Redesigning an antibody against HupF

The target was the hydrogenase assembly protein HupF from Pseudomonadota: MCLAHPMKVLSLEGPSSAICDHAGKAQRVDIAFIDELAPGDWVTVHLGIAREKVSEADARQITDALSALDMVRRGETDIDHLFADLVDREPPRPPVSGPRDES

The starting antibody Fv, numbered sequentially along each chain, was: VH: EVKLLESGGGLVQPGGSQKLSCAASGFTFSDYNMSWVRQAPGKGLEWIGEIRHINGRINYTPSLKDKFIISRDNAKNTLYLQMSKVRSEDTALYYCARGPFSESSYWGQGTTLTVSS VL: DIVMTQAAFSNPVTLGTSASISCRSSKSATGYSRNSNLYWYLQKPGQSPQLLIYQASKRASGVPDRFSSSGSGTDFTLRISRVEAEDVGVYYCAQASKTQATFGGGTKLEIK

Predicted structure:
Amino acid sequence: MCLAHPMKVLSLEGPSSAICDHAGKAQRVDIAFIDELAPGDWVTVHLGIAREKVSEADARQITDALSALDMVRRGETDIDHLFADLVDREPPRPPVSGPRDES
Amino acid sequence: EVKLLESGGGLVQPGGSQKLSCAASGFTFSDYNMSWVRQAPGKGLEWIGEIRHINGRINYTPSLKDKFIISRDNAKNTLYLQMSKVRSEDTALYYCARGPFSESSYWGQGTTLTVSS
Amino acid sequence: DIVMTQAAFSNPVTLGTSASISCRSSKSATGYSRNSNLYWYLQKPGQSPQLLIYQASKRASGVPDRFSSSGSGTDFTLRISRVEAEDVGVYYCAQASKTQATFGGGTKLEIK
Repeated sequence: MCLAHPMKVLSLEGPSSAICDHAGKAQRVDIAFIDELAPGDWVTVHLGIAREKVSEADARQITDALSALDMVRRGETDIDHLFADLVDREPPRPPVSGPRDES
Repeated sequence: EVKLLESGGGLVQPGGSQKLSCAASGFTFSDYNMSWVRQAPGKGLEWIGEIRHINGRINYTPSLKDKFIISRDNAKNTLYLQMSKVRSEDTALYYCARGPFSESSYWGQGTTLTVSS
Repeated sequence: DIVMTQAAFSNPVTLGTSASISCRSSKSATGYSRNSNLYWYLQKPGQSPQLLIYQASKRASGVPDRFSSSGSGTDFTLRISRVEAEDVGVYYCAQASKTQATFGGGTKLEIK
């Protein structure tokens, strides 16, 4: 699943284009589908296209959720590799781990 | 240094076809929306259309949209304007423009199309 | 479809005095907040157009502060204080929407 990332609008380049900040890096974003946008506003961006305008608070929550999700996926992947290794060795005890997260 | 160089103009008979080109350099062409604007002799500016950088979506001035086809080749850093069934009213200087409605606006020198009967 | 209307000629002005160029749009150019879609361009003789004002009131890089724009809704004015000889040319207003853009017919600045 491709995820949309929150970005802060830095400047407008006409009604259909904006320069946005993504983690300190400027990029040009298509804003044709956002009705009213100004510098300082936040948008969610997917594949270079703004999908919706969000509040700064919601942008922070989305950013935090994306970071937490990425950490869980990395941890879940690490657990899966470790879990697969233990299963192959035929342990005398049942595995204590399984799917830990629901996304 | 940003450069936009239009070419492909010249003399064309009414009813003919012509393809204009705009060679871009000095910037990452694939990151920018690009536009065509024309100016008939002694007349004002007329926006033709814009092709977007992300999905290649194109917007045209409504009266021109069945007559002109804007395209781009990001591998060649080139913008195109295909014209069909040209008429004398299409005689103009044709400009290639990068984001003309932004602070980063840049215009080429233009290429002249002359449609003579 | 948006129509941008300008007089073909300005009132003639003396060098060093102020000039005003009017632009009227058939559709409001003012967004709420700061999302305006009105633009001003200067085309000097023999040159490509250059951006003067974007977003109704912001000067483009390198444009002197003697250029300013005011107005809202459908009526906009470009003011040029202390007109200089280099200001000669045709001034275009333009409005951009999400699907199209329209230039005014241009106003030629006349100097006495």

Every structure and binding effect described here was predicted, not measured.

The first variant swapped Y to G at heavy position 32, Y to D at light position 32 and S to L at light position 97. Heavy Y32 had rested against target R28, light Y32 had grazed target E36, and light S97 had brushed target P15 and S16. Together the swaps were predicted to make the binder less potent. No reliable pose emerged, and no single swap could be blamed.

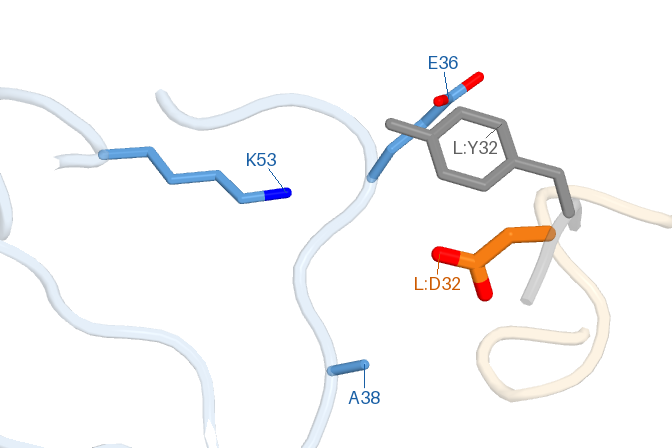
Y to D at light position 32 near target E36, A38 and K53, with the old side chain gray, the new one orange and the target blue. These views use one predicted model apiece and draw its polar contacts as dashes; some don't hold up in repeat predictions, and the text doesn't count them.

The next variant combined I to P at heavy position 54, N to T at light position 35 and K to N at light position 98. The isoleucine had touched target D30, G48 and I49, and the asparagine target L12 and L37. The lysine had hydrogen-bonded to the backbone of target P15, I31 and I34. What we saw was looser predicted binding, with an uncertain pose that left the cause open.

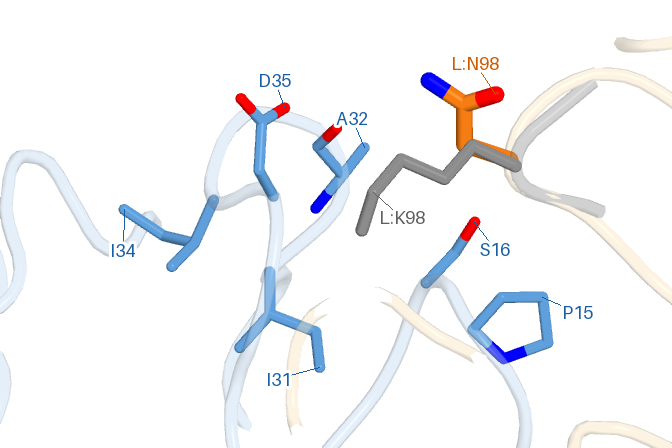
K to N at light position 98, overlaid on the earlier pose near target P15, I31 and I34.

Light K98, which also lay against target P15, A32 and D35, was then swapped alone to R. This binder was predicted to engage the target less tightly than the running best, still the starting design. It could not be placed reliably. Arginine kept the charge, but its broad, flat tip may have fitted the backbone oxygens less well than lysine's compact amine.

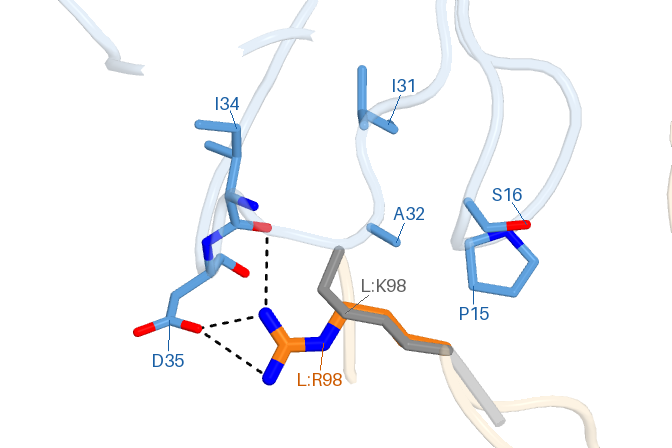
K to R at light position 98, with target P15, I31, A32 and I34.

R to P at heavy position 52 replaced a residue that hydrogen-bonded to target S16 and formed a salt bridge with target D30. Predicted affinity declined, and the pose was unresolved. Proline probably offered too little reach to replace those contacts, and may have distorted the loop.

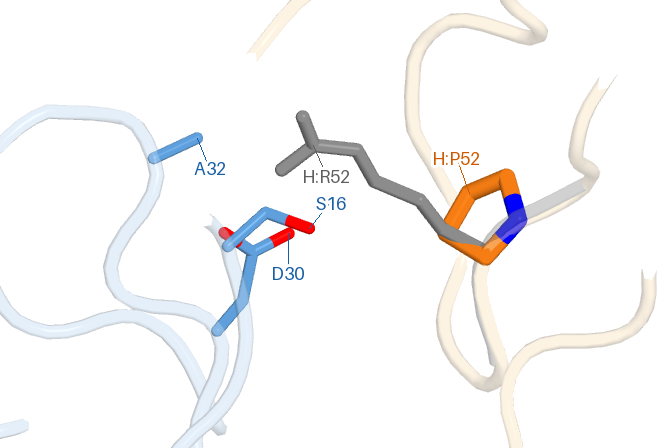
R to P at heavy position 52, with target S16, D30 and A32.

Another variant swapped F to Q at heavy position 101, Q to V at light position 55 and S to Q at light position 97. Heavy F101 had made a backbone-to-backbone hydrogen bond with target G14, light Q55 had bonded to the backbone of target L12, and light S97 had made only glancing contact. The set lowered predicted potency and gave no dependable pose. Valine could not have kept glutamine's side-chain bond, but that swap was never isolated.

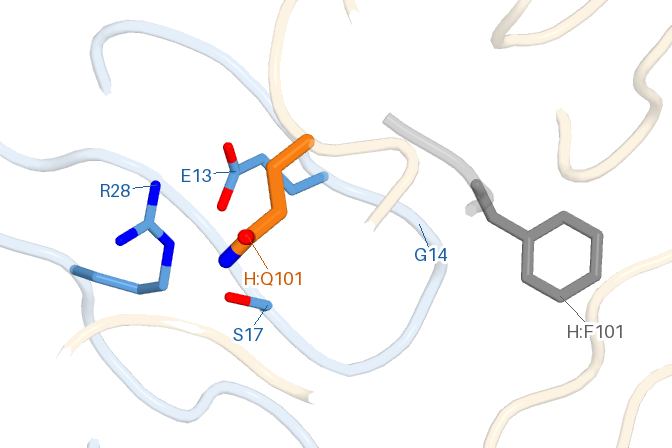
F to Q at heavy position 101, overlaid on the earlier pose near target E13 and G14.

S to Y at light position 97 changed that lightly engaged serine, beside target P15 and S16, on its own. The prediction was looser binding, without a trustworthy pose. Every replacement tried here was larger than serine, so space may have been limited.

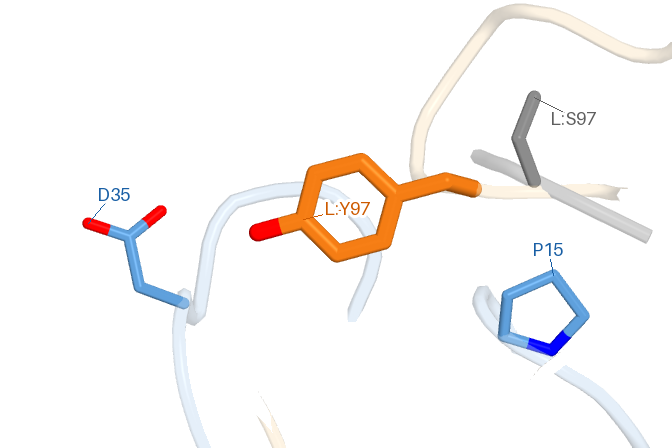
S to Y at light position 97, with target P15 and D35.

N to F at light position 37 altered a residue with no consistent target contact. This binder was predicted to grip more tightly than the running best, and took its place. The ring settled against target L12, G14 and P15, although heavy F101 lost its bond to target G14. Covering that largely nonpolar patch probably outweighed the loss.

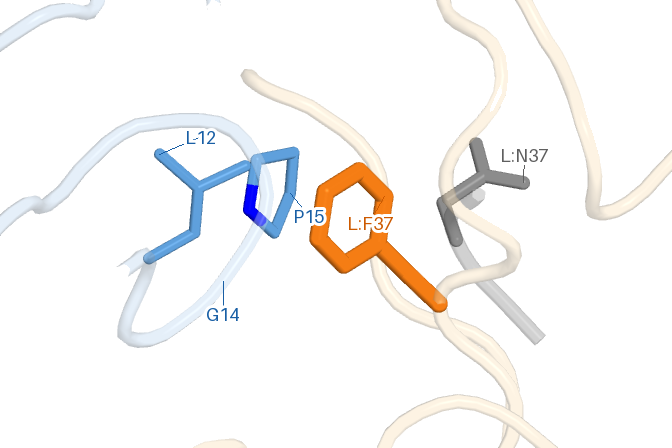
N to F at light position 37, with target L12, G14 and P15.

Next came F to H at light position 37, replacing the ring on that patch. Computed affinity fell. Histidine kept target G14 and P15 but let go of L12, while heavy F101 and S104 gained hydrogen bonds to target G14 and E13. A smaller, more polar ring seemed a poorer match, even with extra bonds elsewhere.

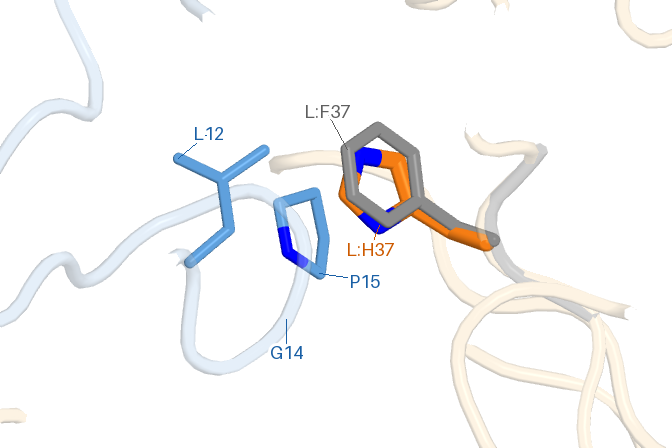
F to H at light position 37 near target L12, G14 and P15, with the old binder overlaid on the new pose.

K to L at light position 98 replaced the lysine that still bonded to the backbone of target P15, I31 and I34. It made the binder far less potent in the prediction, with no credible pose. Leucine's side chain cannot donate hydrogen bonds, which likely mattered here.

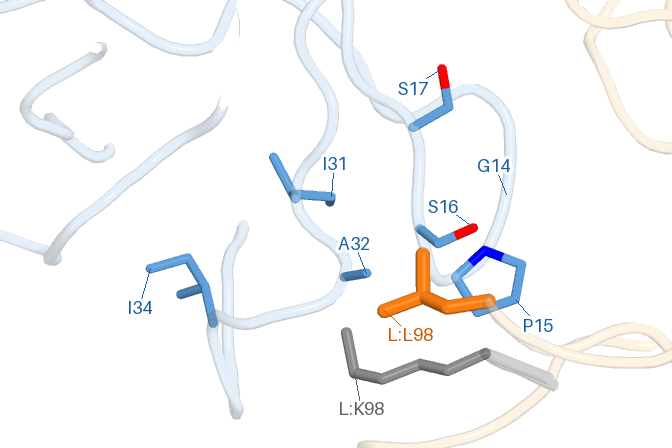
K to L at light position 98, overlaid on the earlier pose near target P15, I31 and I34.

Y to P at heavy position 32 took away the ring lying against target R28. Modelled binding loosened. Proline only skimmed the arginine, suggesting that tyrosine's broad face had supplied useful packing.

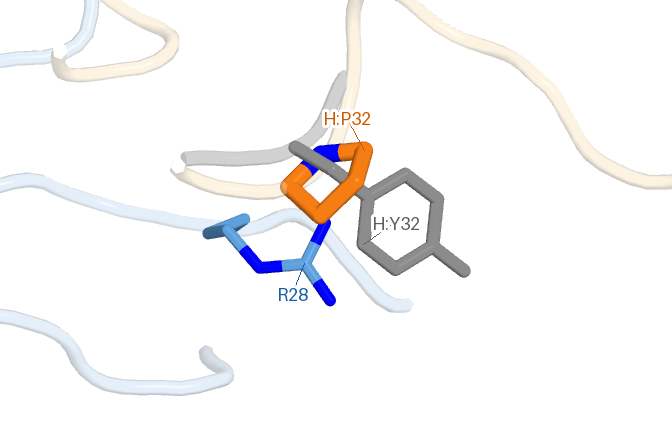
Y to P at heavy position 32, with target R28.

N to R at light position 35 changed a residue that now leaned on target L12. The binder was expected to hold less tightly than the running best. Arginine left L12 and made only faint contact with target P15 and D35, apparently too little to compensate.

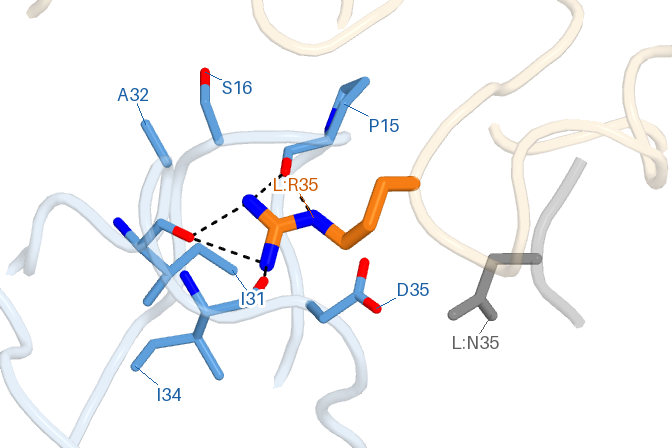
N to R at light position 35 near target P15 and D35, with the old binder overlaid on the new pose.

F to Y at light position 37 added a hydroxyl to the ring covering target L12, G14 and P15. Predicted affinity dropped. Like histidine, tyrosine retained only G14 and P15, again suggesting that the patch preferred a wholly nonpolar ring.

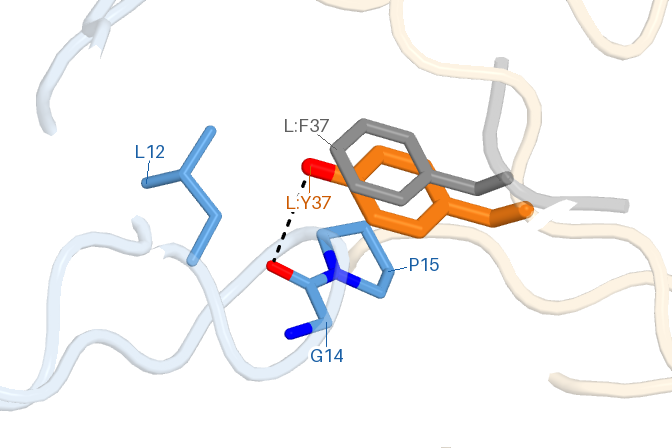
F to Y at light position 37, with target L12, G14 and P15.

K to M at light position 98 exchanged the backbone-bonding lysine for a similarly long, uncharged side chain. Computed potency was far lower, and the pose uncertain. Length alone did not seem to substitute for the amine.

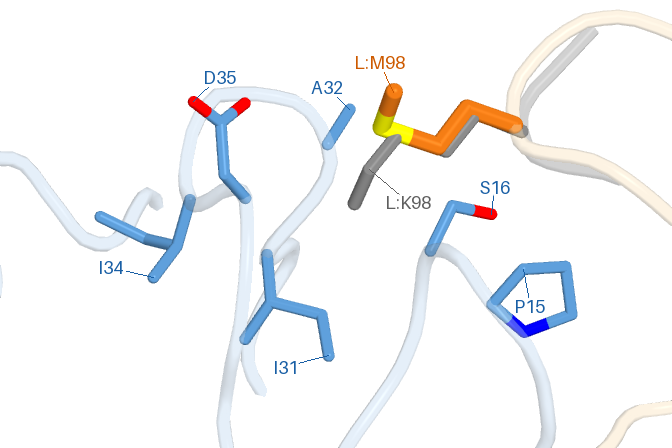
K to M at light position 98, with target P15, I31, A32 and I34.

The following variant combined Y to N at heavy position 32, S to N at light position 33 and K to L at light position 98. The tyrosine had packed against target R28, the serine had grazed target E36, and the lysine had made its three backbone bonds. We saw looser predicted binding. Heavy N32 hydrogen-bonded to target R28 and light N33 to the backbone of target L37. Light L98 touched target P15, S16 and A32, while light A96 lost target P15. The new bonds may have cushioned the lysine's loss, since the decline was milder than with leucine alone.

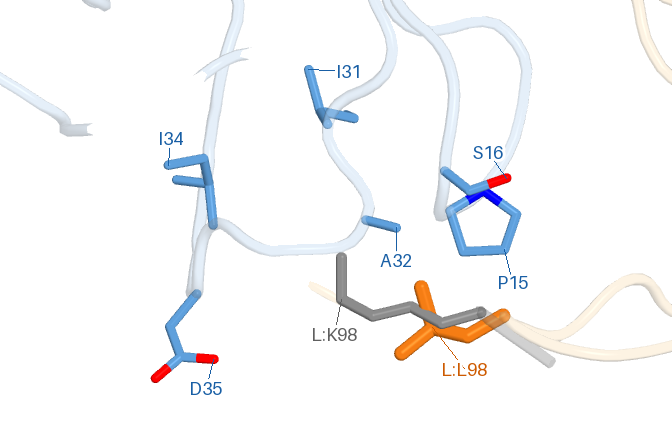
K to L at light position 98, with target P15, S16 and A32.

G to Y at light position 31 put a side chain where there had been no lasting contact. This binder was predicted to engage more tightly than the running best and replaced it, carrying light F37 along. The tyrosine packed against target P15, and light Y32 and S33 gained hydrogen bonds to the backbone of target I31 and to target E36. Light F37 lost target L12, and light K98 lost its bonds to target P15 and I31. The gain probably reflected both ring packing and a resettled loop.

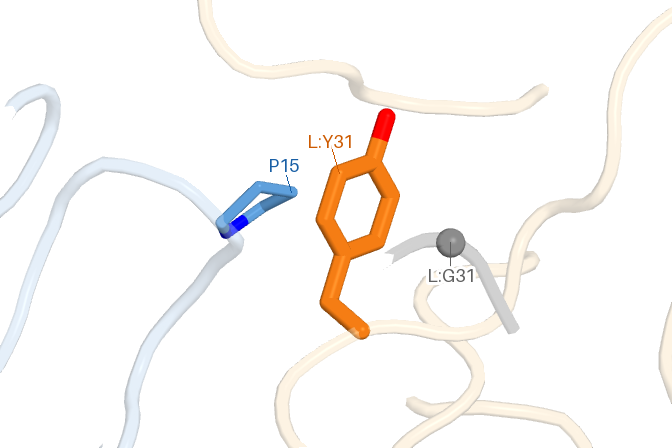
G to Y at light position 31 near target P15, with the old binder overlaid on the new pose.

R to G at heavy position 57 removed a side chain that by then formed a salt bridge with target D30. Predicted affinity declined sharply. Glycine made no stable contact, and heavy R52 and H53 lost hydrogen bonds to target S16 and R28, though heavy I54 gained packing and light Y32 switched bonding partners. The arginine had probably helped position its whole loop.

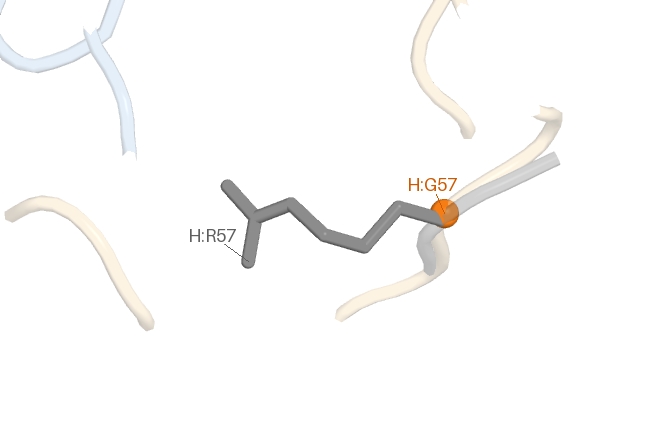
R to G at heavy position 57, with the old binder overlaid on the new pose.

Three neighboring heavy swaps came next: R to F at position 52, H to F at position 53 and I to S at position 54. The arginine had bonded to target S16 and D30, the histidine to the backbone of target R28, and the isoleucine had touched target G48. The trio raised predicted potency and became the running best. Heavy F52 packed against target S16 and D30, heavy F53 covered target R28, V29 and D30, and heavy S54 hydrogen-bonded to target D30 and touched I49. Heavy E103 came close to the like-charged target E13, and light Y32 lost its bond to target I31. Broader packing plausibly repaid the lost polar contacts, but no swap could be credited alone.

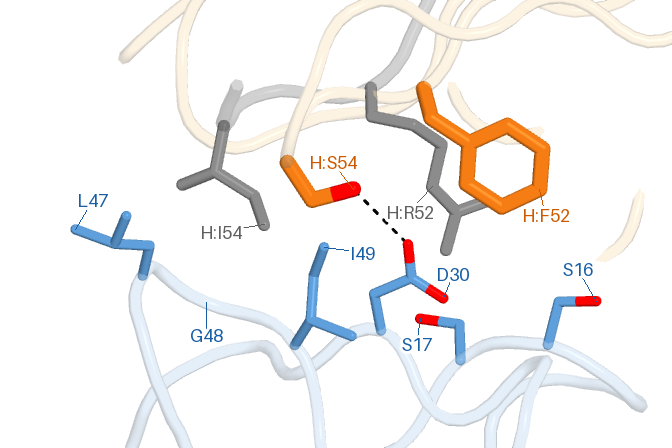
R to F at heavy position 52 and I to S at heavy position 54, with target S16, D30 and I49.

That variant was the best overall, with a confidently modelled interface and far better predicted binding than the start. It carried light Y31 and F37 and heavy F52, F53 and S54: VH: EVKLLESGGGLVQPGGSQKLSCAASGFTFSDYNMSWVRQAPGKGLEWIGEIFFSNGRINYTPSLKDKFIISRDNAKNTLYLQMSKVRSEDTALYYCARGPFSESSYWGQGTTLTVSS VL: DIVMTQAAFSNPVTLGTSASISCRSSKSATYYSRNSFLYWYLQKPGQSPQLLIYQASKRASGVPDRFSSSGSGTDFTLRISRVEAEDVGVYYCAQASKTQATFGGGTKLEIK

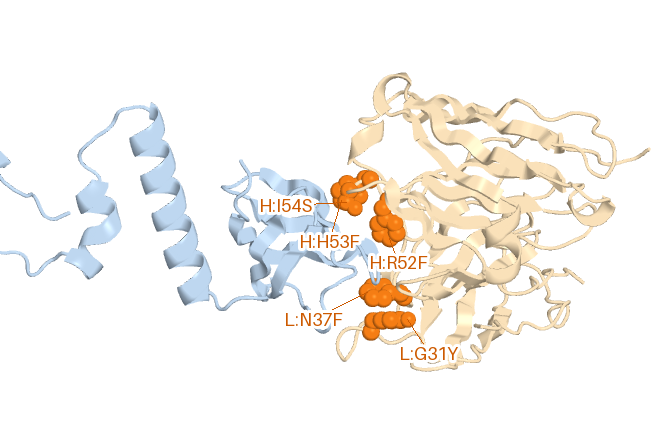
The final complex, with the target pale blue, the binder pale orange and side chains that differ from the start as orange spheres.

The predictions favored aromatic cover around target G14 and P15, from phenylalanine at light position 37 and tyrosine at light position 31. They favored lysine at light position 98 for bonding to the target backbone, finally at A32 and I34, and arginine at heavy position 57 opposite target D30. Along target R28 to D30, they preferred tyrosine at heavy position 32 and, as a set, two phenylalanines and a serine at heavy positions 52 to 54. They disfavored polar rings at light position 37, replacing light K98 even with arginine, tyrosine at light position 97, arginine at light position 35, proline at heavy positions 32 and 52, and glycine at heavy position 57.